# A nanobody against a four helix bundle protein

The nanobody covers a patch on neighboring helices of its target, a four helix bundle protein from a Deltaproteobacteria bacterium. On this surface, acidic and basic side chains lie among nonpolar ones.

Target sequence: MTALTRPALGGGGAASRAKELQVQNFQCYQLSIGAVRMVRPLIERIEVHDRDLGRQLRRCVSSVPLNVAEGSRSAGRNRQARYANAMGSARESTACLETAEALGYLGADELPVAVDRLDHIVAILFRLCR

Starting nanobody: EVQLVESGGGVVQPGGSLRLSCAASGFDFEFYAMYWYRQAAGIERELIARIASDGTAKYVDSVKGRFTISRDNSENTMYLQMNSLRAEDTGLYYCAKIDFYEDSVGAEIIWGQGTLVTVSS

Computed backbone of the complex, before any changes:
Amino acid sequence: MTALTRPALGGGGAASRAKELQVQNFQCYQLSIGAVRMVRPLIERIEVHDRDLGRQLRRCVSSVPLNVAEGSRSAGRNRQARYANAMGSARESTACLETAEALGYLGADELPVAVDRLDHIVAILFRLCR
Amino acid sequence: EVQLVESGGGVVQPGGSLRLSCAASGFDFEFYAMYWYRQAAGIERELIARIASDGTAKYVDSVKGRFTISRDNSENTMYLQMNSLRAEDTGLYYCAKIDFYEDSVGAEIIWGQGTLVTVSS
């Protein structure tokens, strides 16, 4: 058994919360790049059947880390908008994968890990938007 | 370290109900989807339910309408309410989470110890 996500954060007051958010932003970017790597072979399989759906997934999954990166350099409403865009793109990526499975391009057993990573990214982004 | 501890298993008659719990520690529970799997004798573990970090649930067809997955993020606990139990629901029930490798596409499933559910007449 190997535990791989290990940011060490203290909990408590407002200062500890701000530090947690900083660490979560960096982790979110790393996870989004990992999501792109994870989804790439699925895109290639989808494109055998449906170029338009594959192109849509490629566009939305790649948008996630780009918006996370822009959000990390932004503040206030601009940061919120970038993180909201990243959340939307991650949810759209999940929808593309689920659509591909429903259409028979992917097996149901191929989705859980990618969908789980996208869900985790969305959860972090939701906290960062607040 | 990540720990998942199931409880609530037992022996029930067909048509009965049980509520399973999974107490989680060692990670930021609210940011992760959580899973229930079950394993009947001689069969590989099968996914039966998933609950996303936002509470959205999905089920395999064989348990839809009978089982309800839920979570309490303030208590770091996931639940499985099992109603209308059948003999074929007998097995070890595991909670699980997925850990991602930091610098790769790899992942592994972290399992609890399992809790036994026996449905017998």
């Amino acid at each position: 058994m190997t535990a791989l996500t290990r940011p060490a954060l203290g909990g408590g007051g407002a200062a500890s919360r701000a530090k947690e958010l900083q660490v979560q932003n960096f982790q979110c970017y790393q996870l989004s790049i990992g999501a792109v790597r994870m989804v790439r072979p699925l895109i290639e399989r989808i494109e055998v059947h449906d170029r338009d759906l594959g192109r849509q997934l490629r566009r939305c999954v790649s948008s996630v880390p780009l918006n996370v990166a822009e959000g990390s350099r932004s503040a206030g409403r601009n940061r919120q908008a970038r993180y909201a865009n990243a959340m939307g793109s991650a949810r759209e990526s999940t929808a593309c994968l689920e659509t591909a499975e429903a259409l028979g391009y992917l097996g149901a057993d191929e989705l859980p890990v990618a969908v789980d990573r996208l869900d985790h990214i969305v959860a972090i982004l939701f906290r960062l938007c607040r | 370290e990540v720990q998942l501890v199931e409880s609530g298993g037992g022996v029930v008659q067909p048509g009965g109900s049980l509520r399973l719990s999974c107490a989680a520690s060692g990670f930021d529970f609210e940011f992760y989807a959580m899973y229930w799997y079950r394993q009947a004798a001689g069969i590989e573990r099968e996914l039966i339910a998933r609950i996303a970090s936002d509470g959205t649930a999905k089920y395999v067809d064989s348990v839809k309408g009978r089982f309800t997955i839920s979570r309490d993020n303030s208590e770091n606990t996931m639940y499985l309410q099992m109603n209308s139990l059948r003999a074929e629901d007998t097995g070890l029930y595991y909670c699980a989470k997925i850990d991602f490798y930091e610098d790769s596409v790899g992942a592994e499933i972290i399992w609890g110890q399992g809790t036994l559910v026996t449905v017998s007449s």

All structures, and all judgments of how a change affects binding, are computed rather than measured. Numbering runs sequentially along each chain and follows no antibody scheme. Replacements are always in the binder, and each candidate is built on and compared with the running best, initially the starting nanobody.

## Around the target's D116

What happens with R50→M in CDR2 and I98→H in CDR3? Binder R50 only grazes the target's V115, D116 and D119, while binder I98 rests against the target's V113 and D116.

The candidate ranks worse and is dropped. It cannot be placed reliably on the target, so there are no new contacts to explain the result or to separate the replacements.

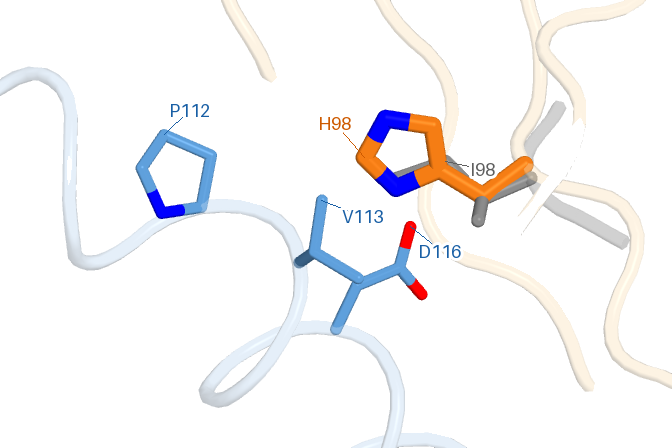
Binder I98→H, with the old side chain gray, the new one orange and the target's P112, V113 and D116 blue. Here and below, any dashes link polar atoms that lie close in one sampled model; the text follows the consensus of the predictions, so the two can differ.

## CDR1 and the target's R127

Binder E30 forms a salt bridge with the target's R127. How does E30→F compare?

It ranks about the same, and E30 stays. The ring lies against the target's A123 and F126, so nonpolar contact may make up for the lost charge pair.

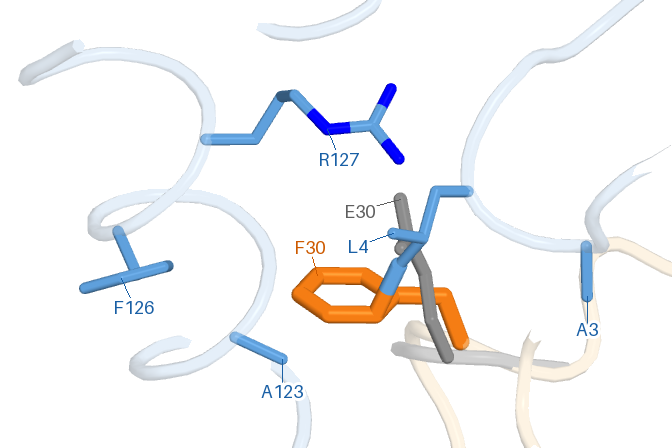
Binder E30→F with the target's A123, F126 and R127.

Next door, binder F31 touches the target's H120, A123, I124 and R127 and makes a backbone hydrogen bond to that histidine. What does F31→L do?

The modelled interaction gets far stronger, and this becomes the running best. Leucine gives up the packing against the histidine but keeps the other contacts. Binder D28 gains a salt bridge with the target's R127, binder E30 packs against the same arginine, and binder F100 reaches the target's H120. A smaller nonpolar side chain probably lets the surrounding residues settle against the helix.

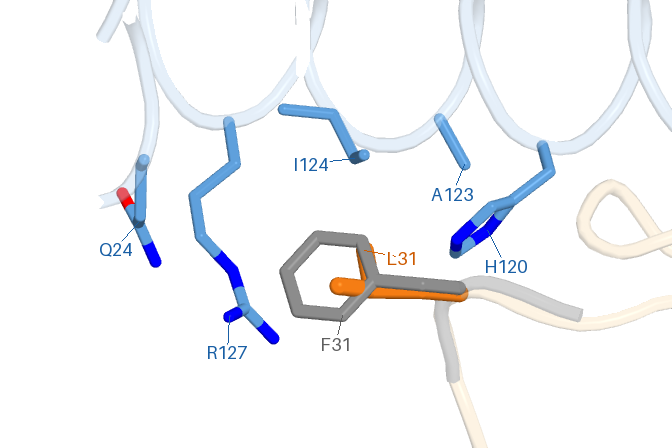
Binder F31→L with the target's H120, A123, I124 and R127.

With binder L31 nestled against the target's A123, I124 and R127, what follows from L31→Y?

The calculation strongly disfavors it, so leucine remains. Tyrosine keeps those contacts and adds a hydrogen bond to the target's Q24, but the salt bridges from binder D28 to target R127 and from binder E102 to target R6 disappear. Both aromatic residues fare much worse than leucine, suggesting that a ring is too bulky here.

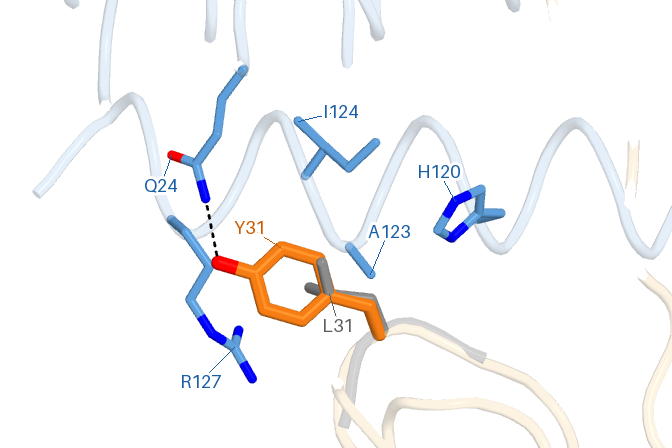
Binder L31→Y with the target's Q24, A123, I124 and R127.

## The loops at the target's R37 and H120

In CDR3, binder D103 touches the target's Q30 and has a backbone hydrogen bond to the target's R37. Does D103→G make a difference?

Predicted binding is about unchanged, and D103 stays. Glycine preserves that bond and adds one between its backbone and that of the target's Q30, so the main chain seems to do much of the work.

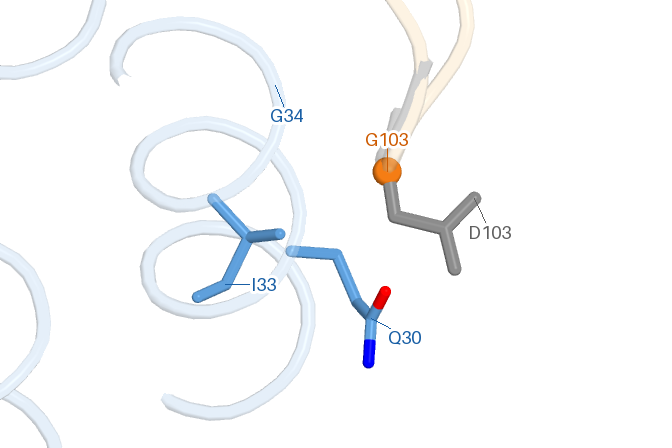
Binder D103→G with the target's Q30, I33 and G34.

What about D28→N together with Y32→N in CDR1? Binder D28 pairs with the target's R127, while binder Y32 both leans on and hydrogen bonds to the target's H120.

This candidate is expected to be a far weaker binder and is set aside. The asparagines only brush the target, the nanobody shifts, and binder E30 and F100 lose their packing against target R127 and H120, respectively. Losing the charge pair, the ring or both could be responsible.

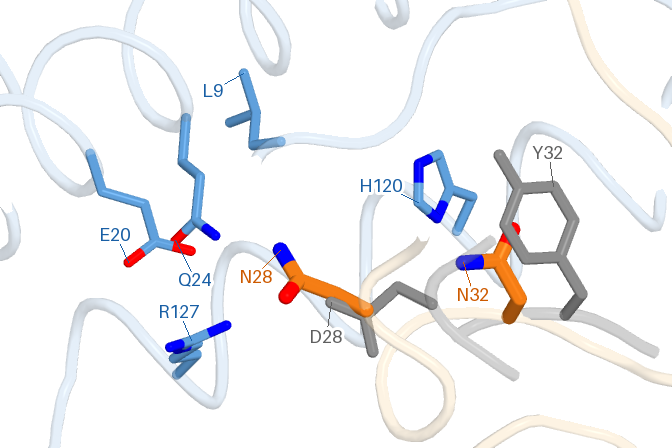
Binder D28→N and Y32→N with the target's L9, Q24, H120 and R127.

Binder Y101 makes a backbone hydrogen bond to the target's R117, and binder V105 sits against the target's R37 and M38. How do Y101→D and V105→P fare together?

The pair is predicted to strengthen binding, and both are carried forward. Each new residue keeps its predecessor's contacts. Elsewhere, binder D103 meets the target's I33, binder G106 loses a backbone bond to the target's R117, and the target's D119 trades hydrogen bonds with binder S53 for a salt bridge with binder R50. Proline may stiffen the loop, and aspartate may suit the nearby target arginines, but neither can be credited alone.

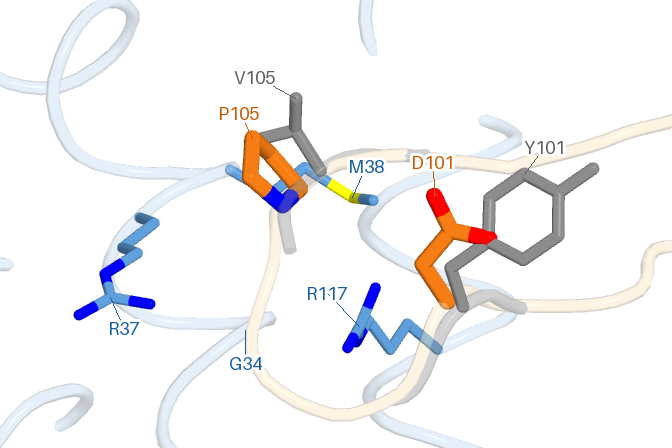
Binder Y101→D and V105→P with the target's G34, R37, M38 and R117.

## The target's D116 and R117

Binder Y35, in CDR1, lies against the target's D116 and hydrogen bonds to it. What comes of Y35→R?

The candidate ranks better and becomes the running best. Arginine forms a salt bridge with that aspartate, touches the target's P112 and hydrogen bonds to its backbone. The target's D119 also returns from binder R50 to binder S53. The likely benefit is a positive charge facing an acidic side chain.

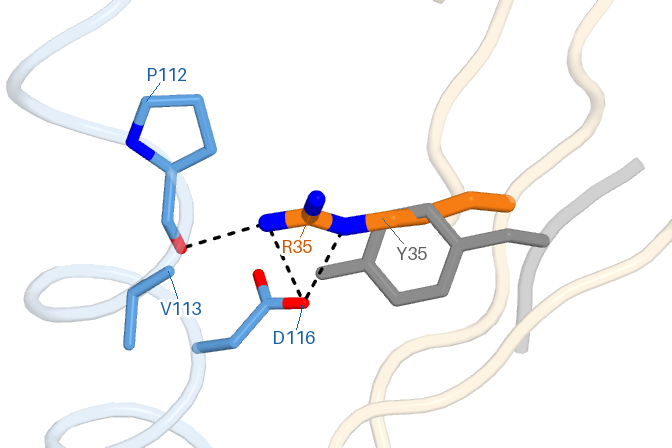
Binder Y35→R with the target's P112, V113 and D116.

Binder S104 holds the target's R117 through a backbone hydrogen bond. What does the much larger side chain of S104→W do?

The ranking hardly moves, so serine stays. Tryptophan keeps the bond and lies against the target's R37, while binder R35 loses its bond to the target's P112. There appears to be room for bulk, but little reward for it.

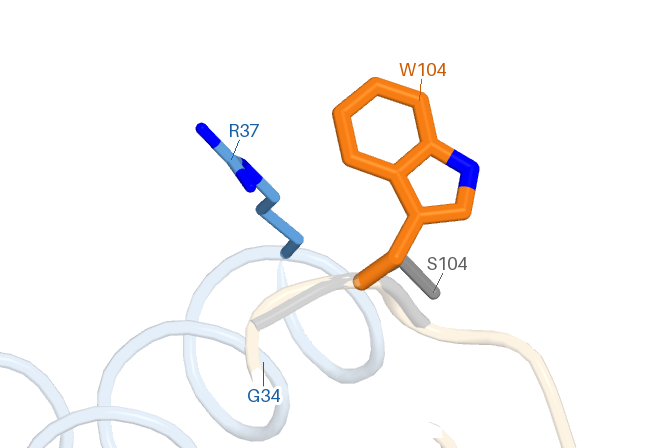
Binder S104→W with the target's G34 and R37.

Binder R50 now forms a salt bridge with the target's D116. What if R50→V is combined with S104→Y, at the serine bonded to the target's R117?

The calculation has no clear preference, and neither is kept. Valine makes no lasting contact with the target, and tyrosine retains the backbone bond. The lost salt bridge may be dispensable because binder R35 already pairs with the same aspartate.

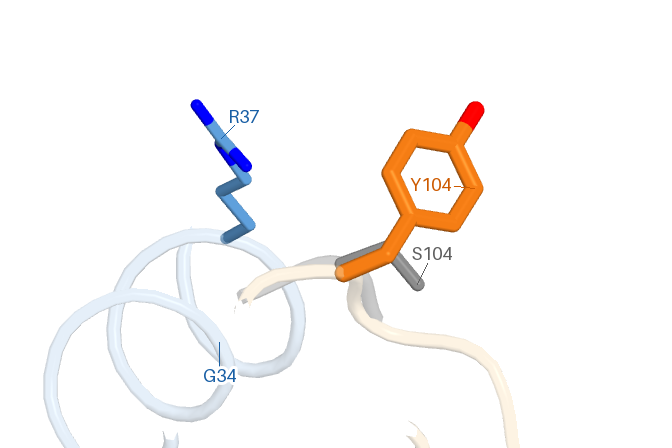
Binder S104→Y with the target's G34 and R37.

How about F100→L with S104→E? Binder F100 spreads across the target's D116, R117 and H120, and binder S104 still has its backbone bond to that arginine.

The modelled interaction stays about as strong, leaving the running best in place. Leucine covers the same residues and adds a backbone bond to the target's R117. Glutamate loses the serine's bond and only skims the target's M38 and V113, while binder D103 lets go of the target's Q30 and R37. Gains and losses may cancel.

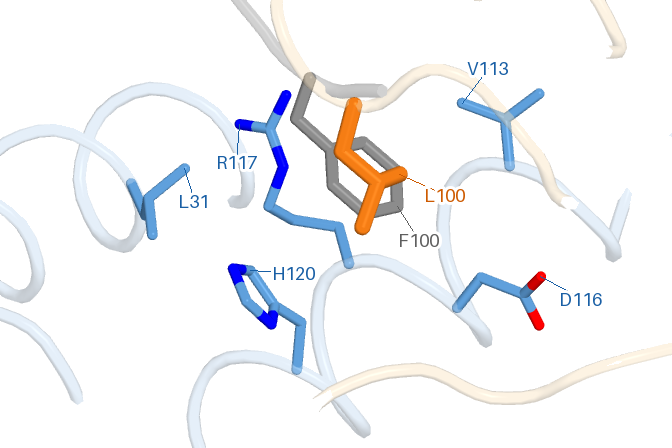
Binder F100→L with the target's D116, R117 and H120.

Binder R35 engages the target's P112 and D116, and binder D101 has a backbone bond to the target's R117. What is the effect of R35→K with D101→S?

This candidate ranks about level and is not adopted. Lysine keeps the salt bridge without the contacts to the target's P112, and serine keeps the backbone bond. This suggests that charge is what counts at binder position 35, and that position 101 does not require an acid.

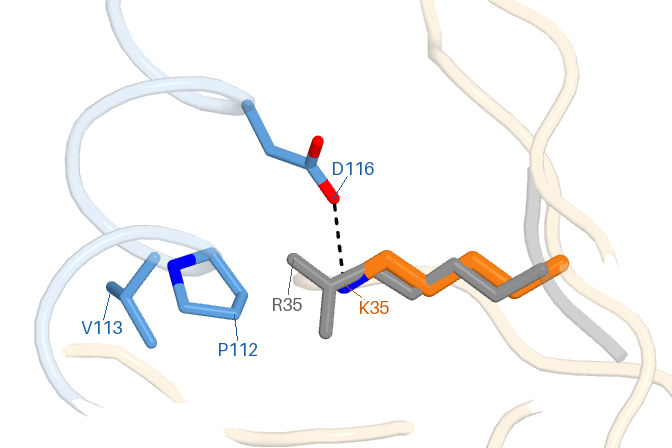
Binder R35→K with the target's P112, V113 and D116.

## CDR3 along the target's Q30 helix

What happens when S104→G removes the side chain from the binder residue whose backbone bond reaches the target's R117?

Little changes in predicted binding, and serine is retained. The bond survives, while binder E102 leaves the target's Q30 for a backbone bond with the target's L31. The side chain at binder position 104 seems to matter little.

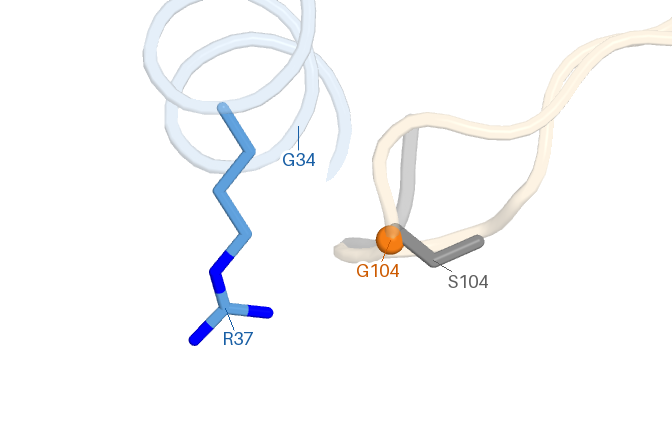
Binder S104→G with the target's G34 and R37.

Binder D103 still touches the target's Q30 and has its backbone bond to the target's R37. How does the uncharged counterpart, D103→N, compare?

It is neither favored nor disfavored, so aspartate stays. Asparagine keeps both contacts and adds a bond between its backbone and that of the target's Q30. The negative charge appears unnecessary.

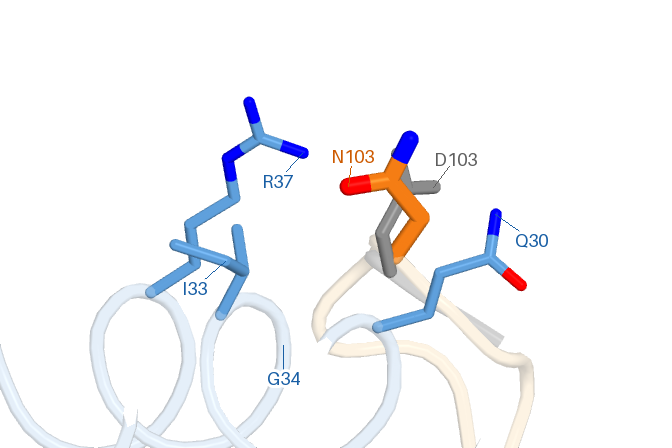
Binder D103→N with the target's Q30, I33, G34 and R37.

What do I98→D and E102→T do together? Binder I98 rests on the target's V113 and D116, while binder E102 touches the target's Q30 and has a backbone bond to the target's R117.

They are predicted to weaken binding and are discarded. The new aspartate puts a negative charge beside the target's D116. Threonine touches the target's Q30 and L31 but lacks the backbone bond, and binder Y32 loses its hydrogen bond to the target's H120. Repulsion in place of nonpolar packing is a plausible cause, though the threonine may contribute.

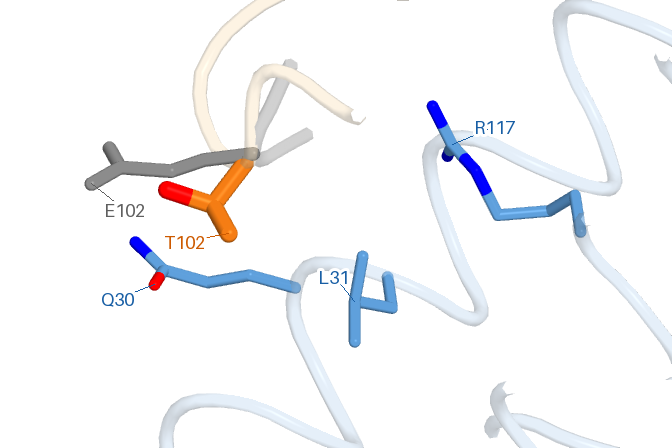
Binder E102→T with the target's Q30, L31 and R117.

Does D103→G behave differently now that the binder carries R35, D101 and P105? The aspartate's partners remain the target's Q30 and R37.

Again the candidate ranks about the same and is not kept. Glycine makes backbone bonds to both partners, although binder R35 and E102 lose their bonds to target P112 and R117, respectively. The result fits a position that works mainly through its backbone.

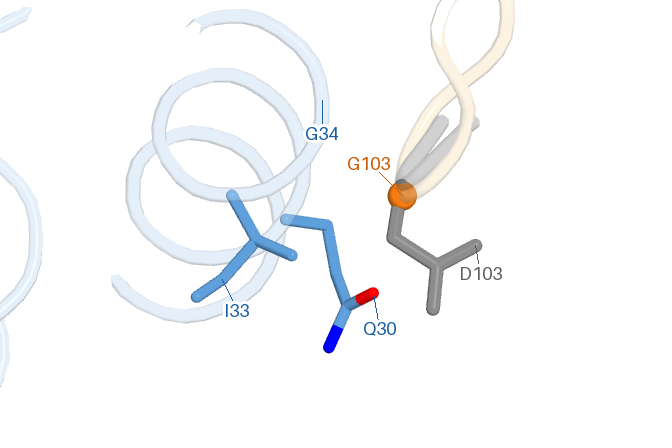
Binder D103→G with the target's Q30, I33 and G34.

## The whole interface

The best design overall carries F31→L, Y35→R, Y101→D and V105→P. It ranks far better than the start, and its interface is predicted with confidence.

Final nanobody: EVQLVESGGGVVQPGGSLRLSCAASGFDFELYAMRWYRQAAGIERELIARIASDGTAKYVDSVKGRFTISRDNSENTMYLQMNSLRAEDTGLYYCAKIDFDEDSPGAEIIWGQGTLVTVSS

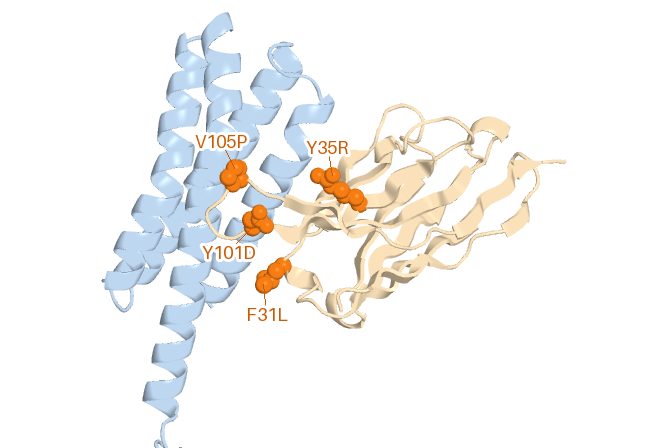
The final complex, with the target pale blue, the binder pale orange and the side chains that differ from the start as orange spheres.

In CDR1, the predictions favor a compact nonpolar leucine at binder position 31, against the target's A123, I124 and R127. They also favor a positive charge at binder position 35, facing the target's D116. Binder D28 and Y32, changed only as a pair, are best kept as an acid beside the target's R127 and a hydrogen-bonding ring at its H120.

In CDR3, the predictions favor keeping nonpolar side chains at binder positions 98 and 100, over the target helix from V113 to H120. They prefer binder D101 and P105 as a pair, in a loop whose backbone bonds reach the target's R37 and R117. Binder positions 103 and 104 accept varied side chains with no clear gain.

The calculation most clearly disfavors an aromatic ring at binder position 31 and the joint loss of binder D28 and Y32. Histidine or aspartate at binder position 98 also looks worth avoiding, although each was tried only alongside another replacement.